Student: What is the target, and where does the binder sit on it?

Tutor: It is an EthD domain-containing protein, and the site is a mostly helical surface mixing nonpolar and charged side chains. All structures and binding outcomes here are computed, not measured.

Student: The target sequence is: MNTEKFVRVTMLFKKNPGMSDERFNEYWAHIHGPLCIDWMKRYGILKCAQKHINKDGMKHLATTLPAWPLSTFDAIEDFYVRELKDFTDAILDDFYQNTLLPDAGVFADAASIFLSVGEDYIVVDDGKVIEQHERDYHCA

The starting design, a 74-residue minibinder, is: MSEKERKALEIYREIRDWVRKQIRANARALRRLEKRLGGNISPPDREQYESAARILKRQERKLSRKIRKLEEAS

Modelled complex:
Amino acid sequence: MNTEKFVRVTMLFKKNPGMSDERFNEYWAHIHGPLCIDWMKRYGILKCAQKHINKDGMKHLATTLPAWPLSTFDAIEDFYVRELKDFTDAILDDFYQNTLLPDAGVFADAASIFLSVGEDYIVVDDGKVIEQHERDYHCA
Amino acid sequence: MSEKERKALEIYREIRDWVRKQIRANARALRRLEKRLGGNISPPDREQYESAARILKRQERKLSRKIRKLEEAS
Repeated sequence: MNTEKFVRVTMLFKKNPGMSDERFNEYWAHIHGPLCIDWMKRYGILKCAQKHINKDGMKHLATTLPAWPLSTFDAIEDFYVRELKDFTDAILDDFYQNTLLPDAGVFADAASIFLSVGEDYIVVDDGKVIEQHERDYHCA
Repeated sequence: MSEKERKALEIYREIRDWVRKQIRANARALRRLEKRLGGNISPPDREQYESAARILKRQERKLSRKIRKLEEAS
């Protein structure tokens, strides 16, 4: 899928204090994820990806690349939409507010949630250089 | 029962308890919305809650089957 055509909204958060990684990963992927599917389809979410932190991978990075500090977020979730309004409409939906957001409270620390929005500029995809792009960032 | 199996049983039981709580919470959310809006809740909005209820109940059943298999192995 050429994701350059879409808006990417990223949600970053920490798991609830005292929650084990096993319980966090299980609930987020297997309970919460499926619970969100119909809502995502209704609001035109084109792709939703959950990034589950690889703890062994984090240890490897800390050992081999110590000049760069590690992120402290436990989770990153990306949503791709045709326009930002699709995402904000999805969040403001009564069902999201009344069921999905409280369900996220099982595993996510709500006070830790950060948002970012942007667009992909895909330099290499599947090992191949991408030479034509949806956007041009050359200075005027 | 192995230590790994005992740990899995503990995890599945806890997750099932959370799922059961969310089944009740979702049902309460729909009832509150129906009370607030009377008969004015749109069919698509109602369907989101009803679909969530079906999904949560399916997950509860899957967890219960996993738990029973582990209990029978003990």

Y49, in the binder's second helix, rests against target F95 and N98 and hydrogen-bonds to N98. True or false: with Y49M, the binder no longer binds as well as this starting baseline.

Tutor: True, it is predicted to bind far less well, and no reliable bound arrangement emerges. Methionine has neither the ring nor the hydroxyl, and either loss could be responsible.

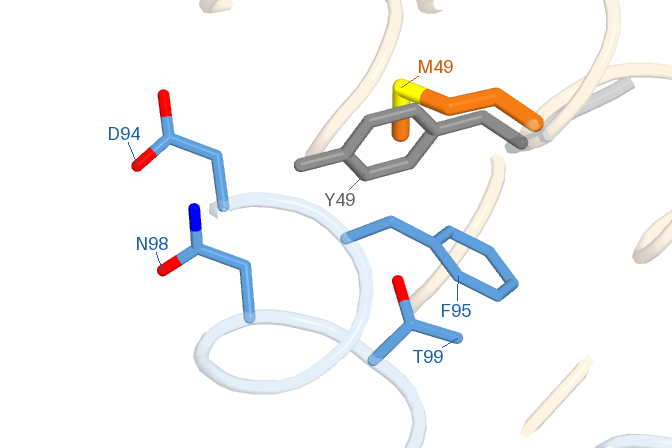
Y49M, with the old side chain in gray, the new one in orange, and target D94, F95, N98 and T99 in blue. Here and below, any dashes link polar atoms that lie close in one sampled model; the text counts only contacts that most of the models share.

Student: Nearby, binder S51 hydrogen-bonds to target D38. After S51N, how well does it bind?

Tutor: Probably less well than before. Asparagine keeps the hydrogen bond and adds packing against D38, so the contacts don't explain the decline.

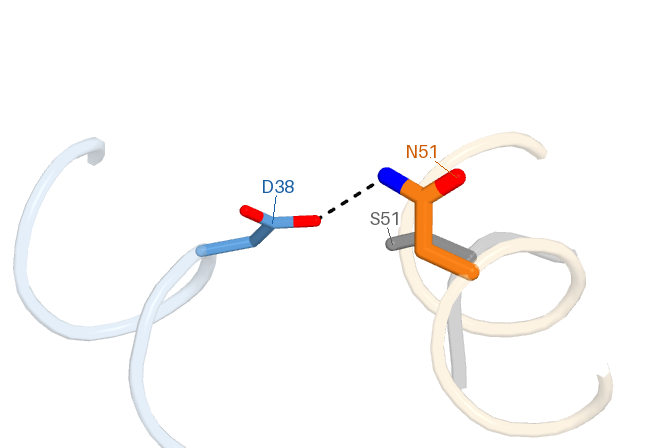
S51N beside target D38.

Student: Y12, in the binder's first helix, only grazes target E26. Would Y12E hurt binding?

Tutor: Yes, it's predicted to hurt badly, leaving the binder's placement uncertain. Glutamate might repel E26, or the tyrosine might support the binder's own fold.

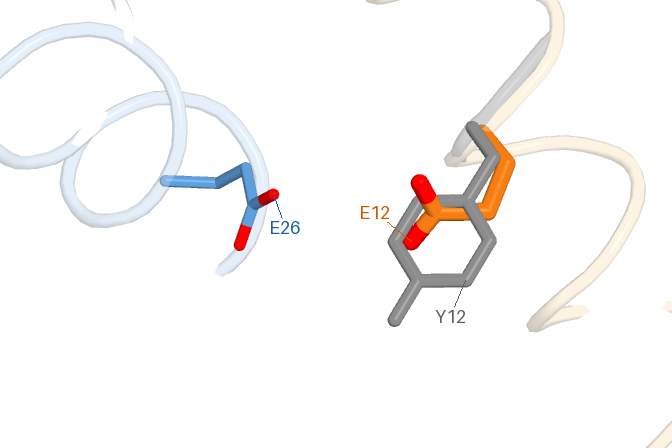
Y12E laid onto the earlier design's pose, with target E26.

Student: Binder I15, in the same helix, lies against target E26 and I31. Does the I15Y variant outperform the baseline?

Tutor: No, it is expected to underperform by a wide margin. There is no dependable complex to inspect, but tyrosine may be too bulky for the space isoleucine fills.

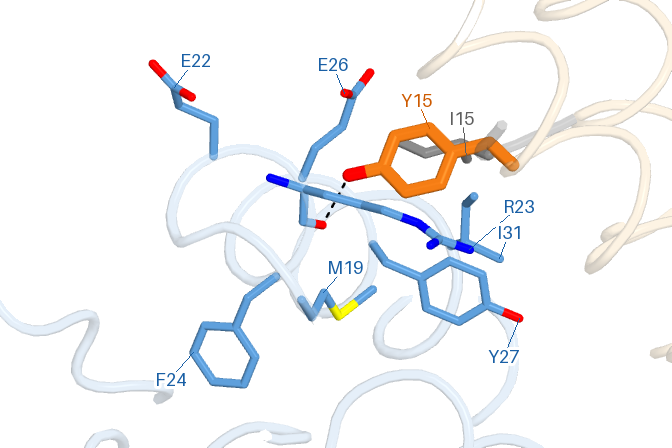
I15Y among target M19, E22, R23, F24, E26, Y27 and I31.

Student: K7, early in that helix, makes no lasting contact with the target. Is the interaction likely to be reinforced by K7N?

Tutor: No, it is likely left as is. Asparagine makes no lasting contact either, which may be why. The baseline keeps K7.

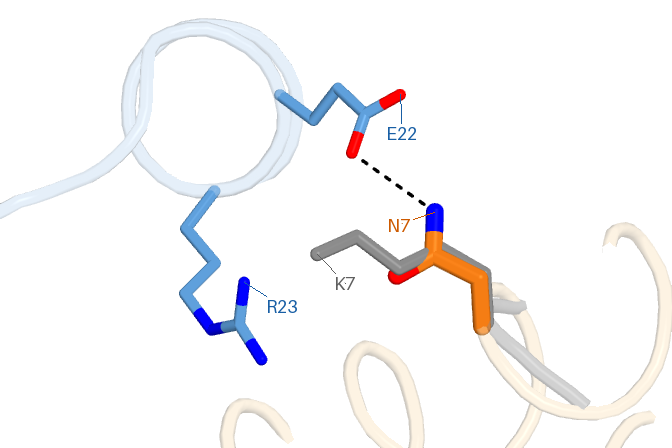
K7N with target E22 and R23.

Student: Q22, in the binder's first helix, touches target D103 and V106. True or false: with Q22R, the binder no longer binds as well as the baseline.

Tutor: False; it is predicted to bind far better. Arginine keeps those contacts, reaches target P102, forms a salt bridge with D103 and hydrogen-bonds to the backbone of target T99. Its long stem and positive tip appear to suit this patch, outweighing a lost contact between binder I55 and target P34. Q22R joins the baseline.

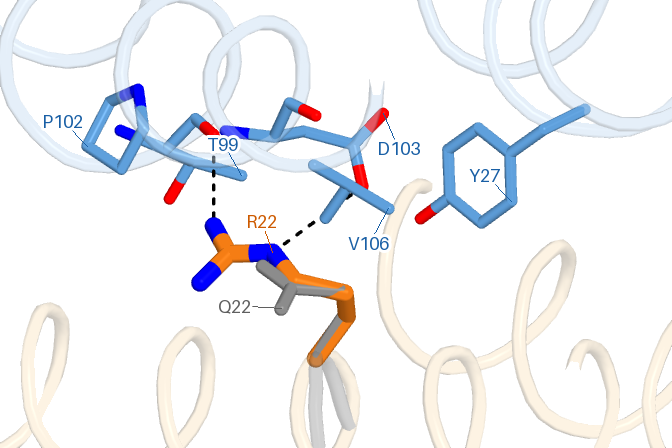
Q22R with target Y27, T99, P102, D103 and V106.

Student: Binder E14, also in the first helix, leans on target R23 and forms a salt bridge with it. After E14D, how well does the design bind?

Tutor: Probably better than before. Aspartate keeps both interactions, while binder E10 loses its own salt bridge to R23. The shorter acid may hold R23 more favorably, though the contacts don't establish that. The baseline is now Q22R/E14D.

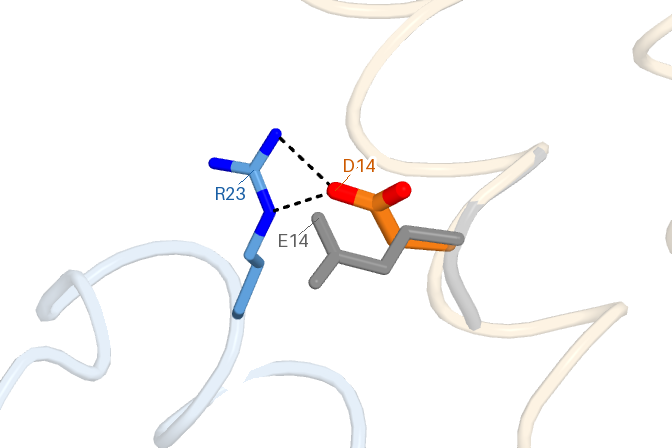
E14D beside target R23.

Student: A52, in the binder's second helix, sits against target F95. Would A52G hurt how the binder sticks?

Tutor: Yes, it's predicted to hurt. Glycine only brushes target L35 and F95. Removing the methyl group probably loosens the nonpolar packing, and glycine also tends to destabilize helices.

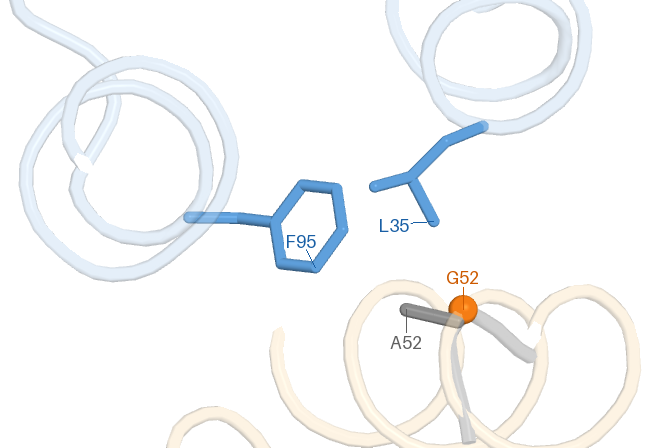
A52G with target L35 and F95.

Student: Binder R22 engages target T99, P102, D103 and V106. Does the R22H variant outperform the baseline?

Tutor: No, its modelled binding is far worse, with no trustworthy docking. Histidine is shorter and mostly uncharged, so it probably cannot replace the salt bridge to D103.

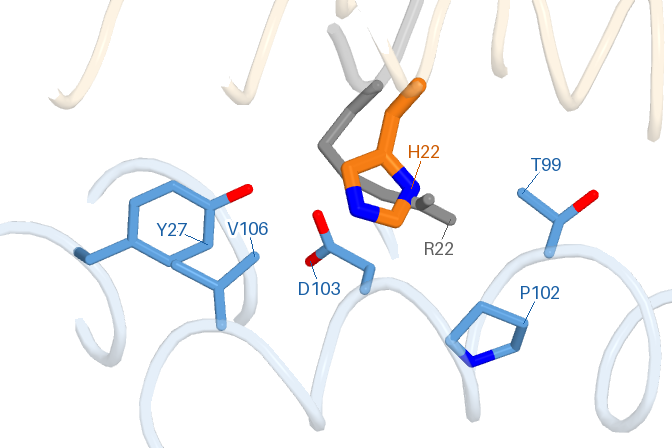
R22H with target Y27, T99, P102, D103 and V106.

Student: P44, near the start of the binder's second helix, makes glancing contact with target R42. Is P44I likely to reinforce the interaction?

Tutor: No, predicted binding stays about the same. Isoleucine does settle against R42, but packing on that flexible, charged side chain seems to add little. P44 stays.

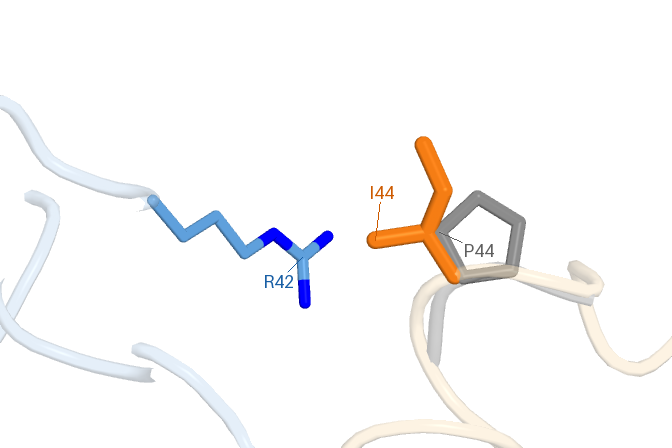
P44I beside target R42.

Student: L33, in the binder's first helix, has no consistent partner on the target. True or false: with L33A, the binder no longer binds as well.

Tutor: False; it is expected to bind about as well. Alanine has no consistent partner either, suggesting the interface doesn't need leucine's bulk here. The baseline is unchanged.

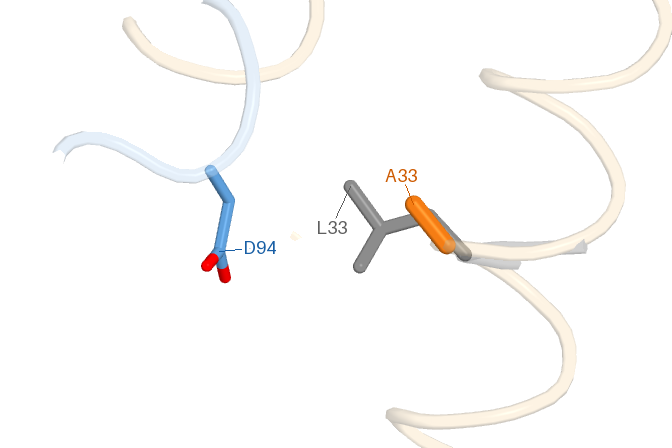
L33A with target D94.

Student: Binder D17, in the same helix, also lacks a stable target contact. How well does the design bind after D17A?

Tutor: Probably about as well as before. Alanine gains no contact, and the charge appears dispensable for binding. The edit is not carried forward.

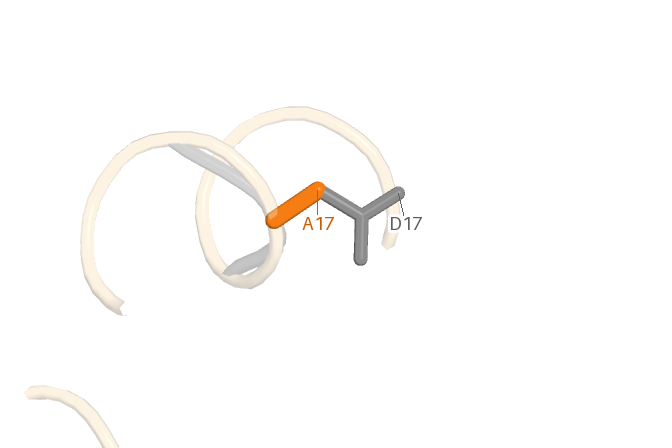
D17A, with no target residue close enough to draw.

Student: Back at binder R22, which pairs with target D103 and lies along P102 and V106, would R22L hurt?

Tutor: Yes, it's predicted to hurt severely, and the binder finds no convincing position. Leucine offers nonpolar surface but cannot form a salt bridge or a side-chain hydrogen bond, which suggests packing alone is insufficient here.

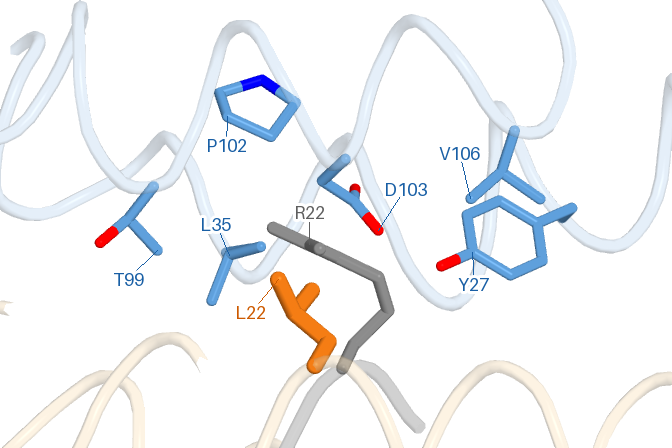
R22L with target Y27, L35, T99, P102, D103 and V106.

Student: D45, in the binder's second helix, forms a salt bridge with target R42 but sits near the like charge of target D93. Does the D45P variant outperform the baseline?

Tutor: No, it is predicted to underperform. Proline holds no stable target contact. Losing the salt bridge probably costs more than easing the repulsion gains, and proline may also alter the local backbone.

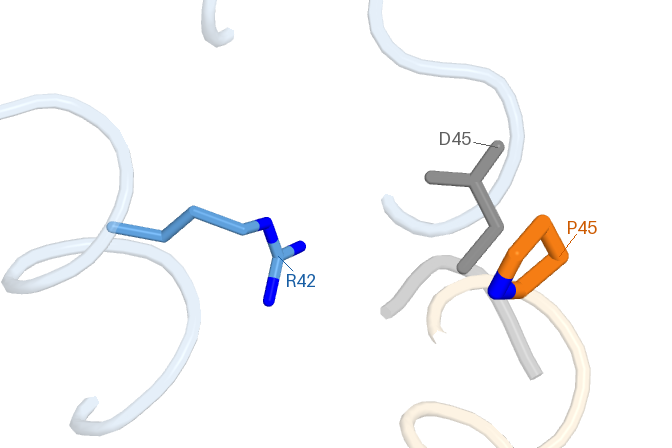
D45P beside target R42.

Student: Binder R22 has its salt bridge to target D103 and its hydrogen bond to the T99 backbone. Is the interaction likely to be reinforced by R22E?

Tutor: No, it is predicted to be greatly undermined, with no well-defined complex. Glutamate would bring a negative charge toward D103. Like histidine and leucine, it lacks arginine's combination of reach and positive charge, which is plausibly their shared problem.

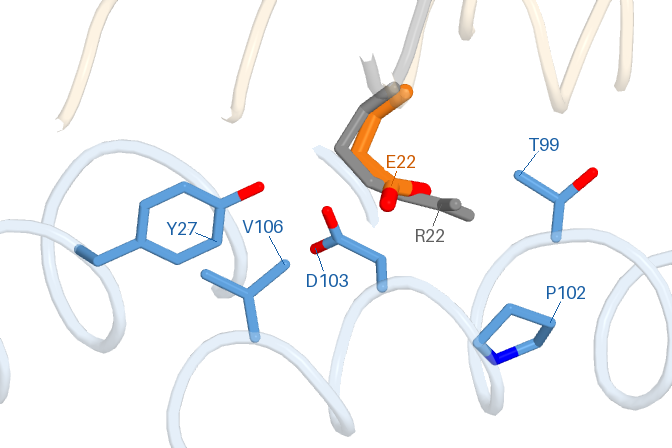
R22E with target Y27, T99, P102, D103 and V106.

Student: S74, in the loop at the binder's C-terminus, makes no regular target contact. True or false: with S74A, the binder no longer binds as well as the baseline.

Tutor: False; computed binding is about the same. Alanine doesn't engage the target either, presumably because this end lies away from the site. S74 is retained.

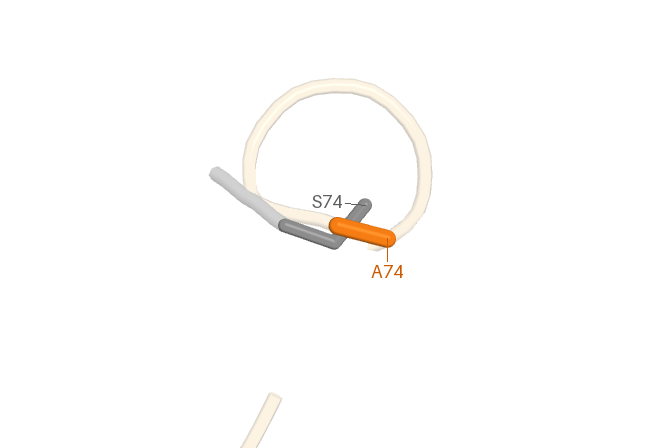
S74A, with no target residue near enough to show.

Student: Which design comes out best overall?

Tutor: Q22R/E14D, which has a confidently modelled interface and is predicted to bind far better than the start. Its sequence is: MSEKERKALEIYRDIRDWVRKRIRANARALRRLEKRLGGNISPPDREQYESAARILKRQERKLSRKIRKLEEAS

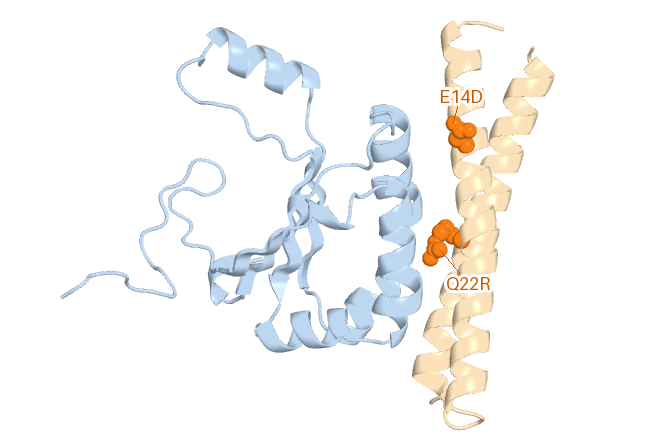
The whole final complex, with the target in pale blue, the binder in pale orange, and the Q22R/E14D side chains as orange spheres.

Student: So what does this target want from a binder?

Tutor: On the binder's first helix, the predictions favor arginine at 22, reaching target D103 and the T99 backbone, and aspartate over glutamate at 14, facing target R23. They also favor keeping I15 against target E26 and I31, and keeping Y12 despite its slight contact. Binder I11, W18 and V19 add nonpolar packing in the model, though no variant tests them.

On the second helix, they favor aromatic Y49 against target F95 and N98, small nonpolar A52 against F95, serine at 51 for target D38, and aspartate at 45 for target R42. Binder I55 and L56 cover target L35 but are likewise untested. The edits at binder positions 7, 17, 33, 44 and 74 make little predicted difference.

The predictions argue against histidine, leucine or glutamate at 22, tyrosine at 15, glutamate at 12 and methionine at 49, and less strongly against asparagine at 51, glycine at 52 and proline at 45.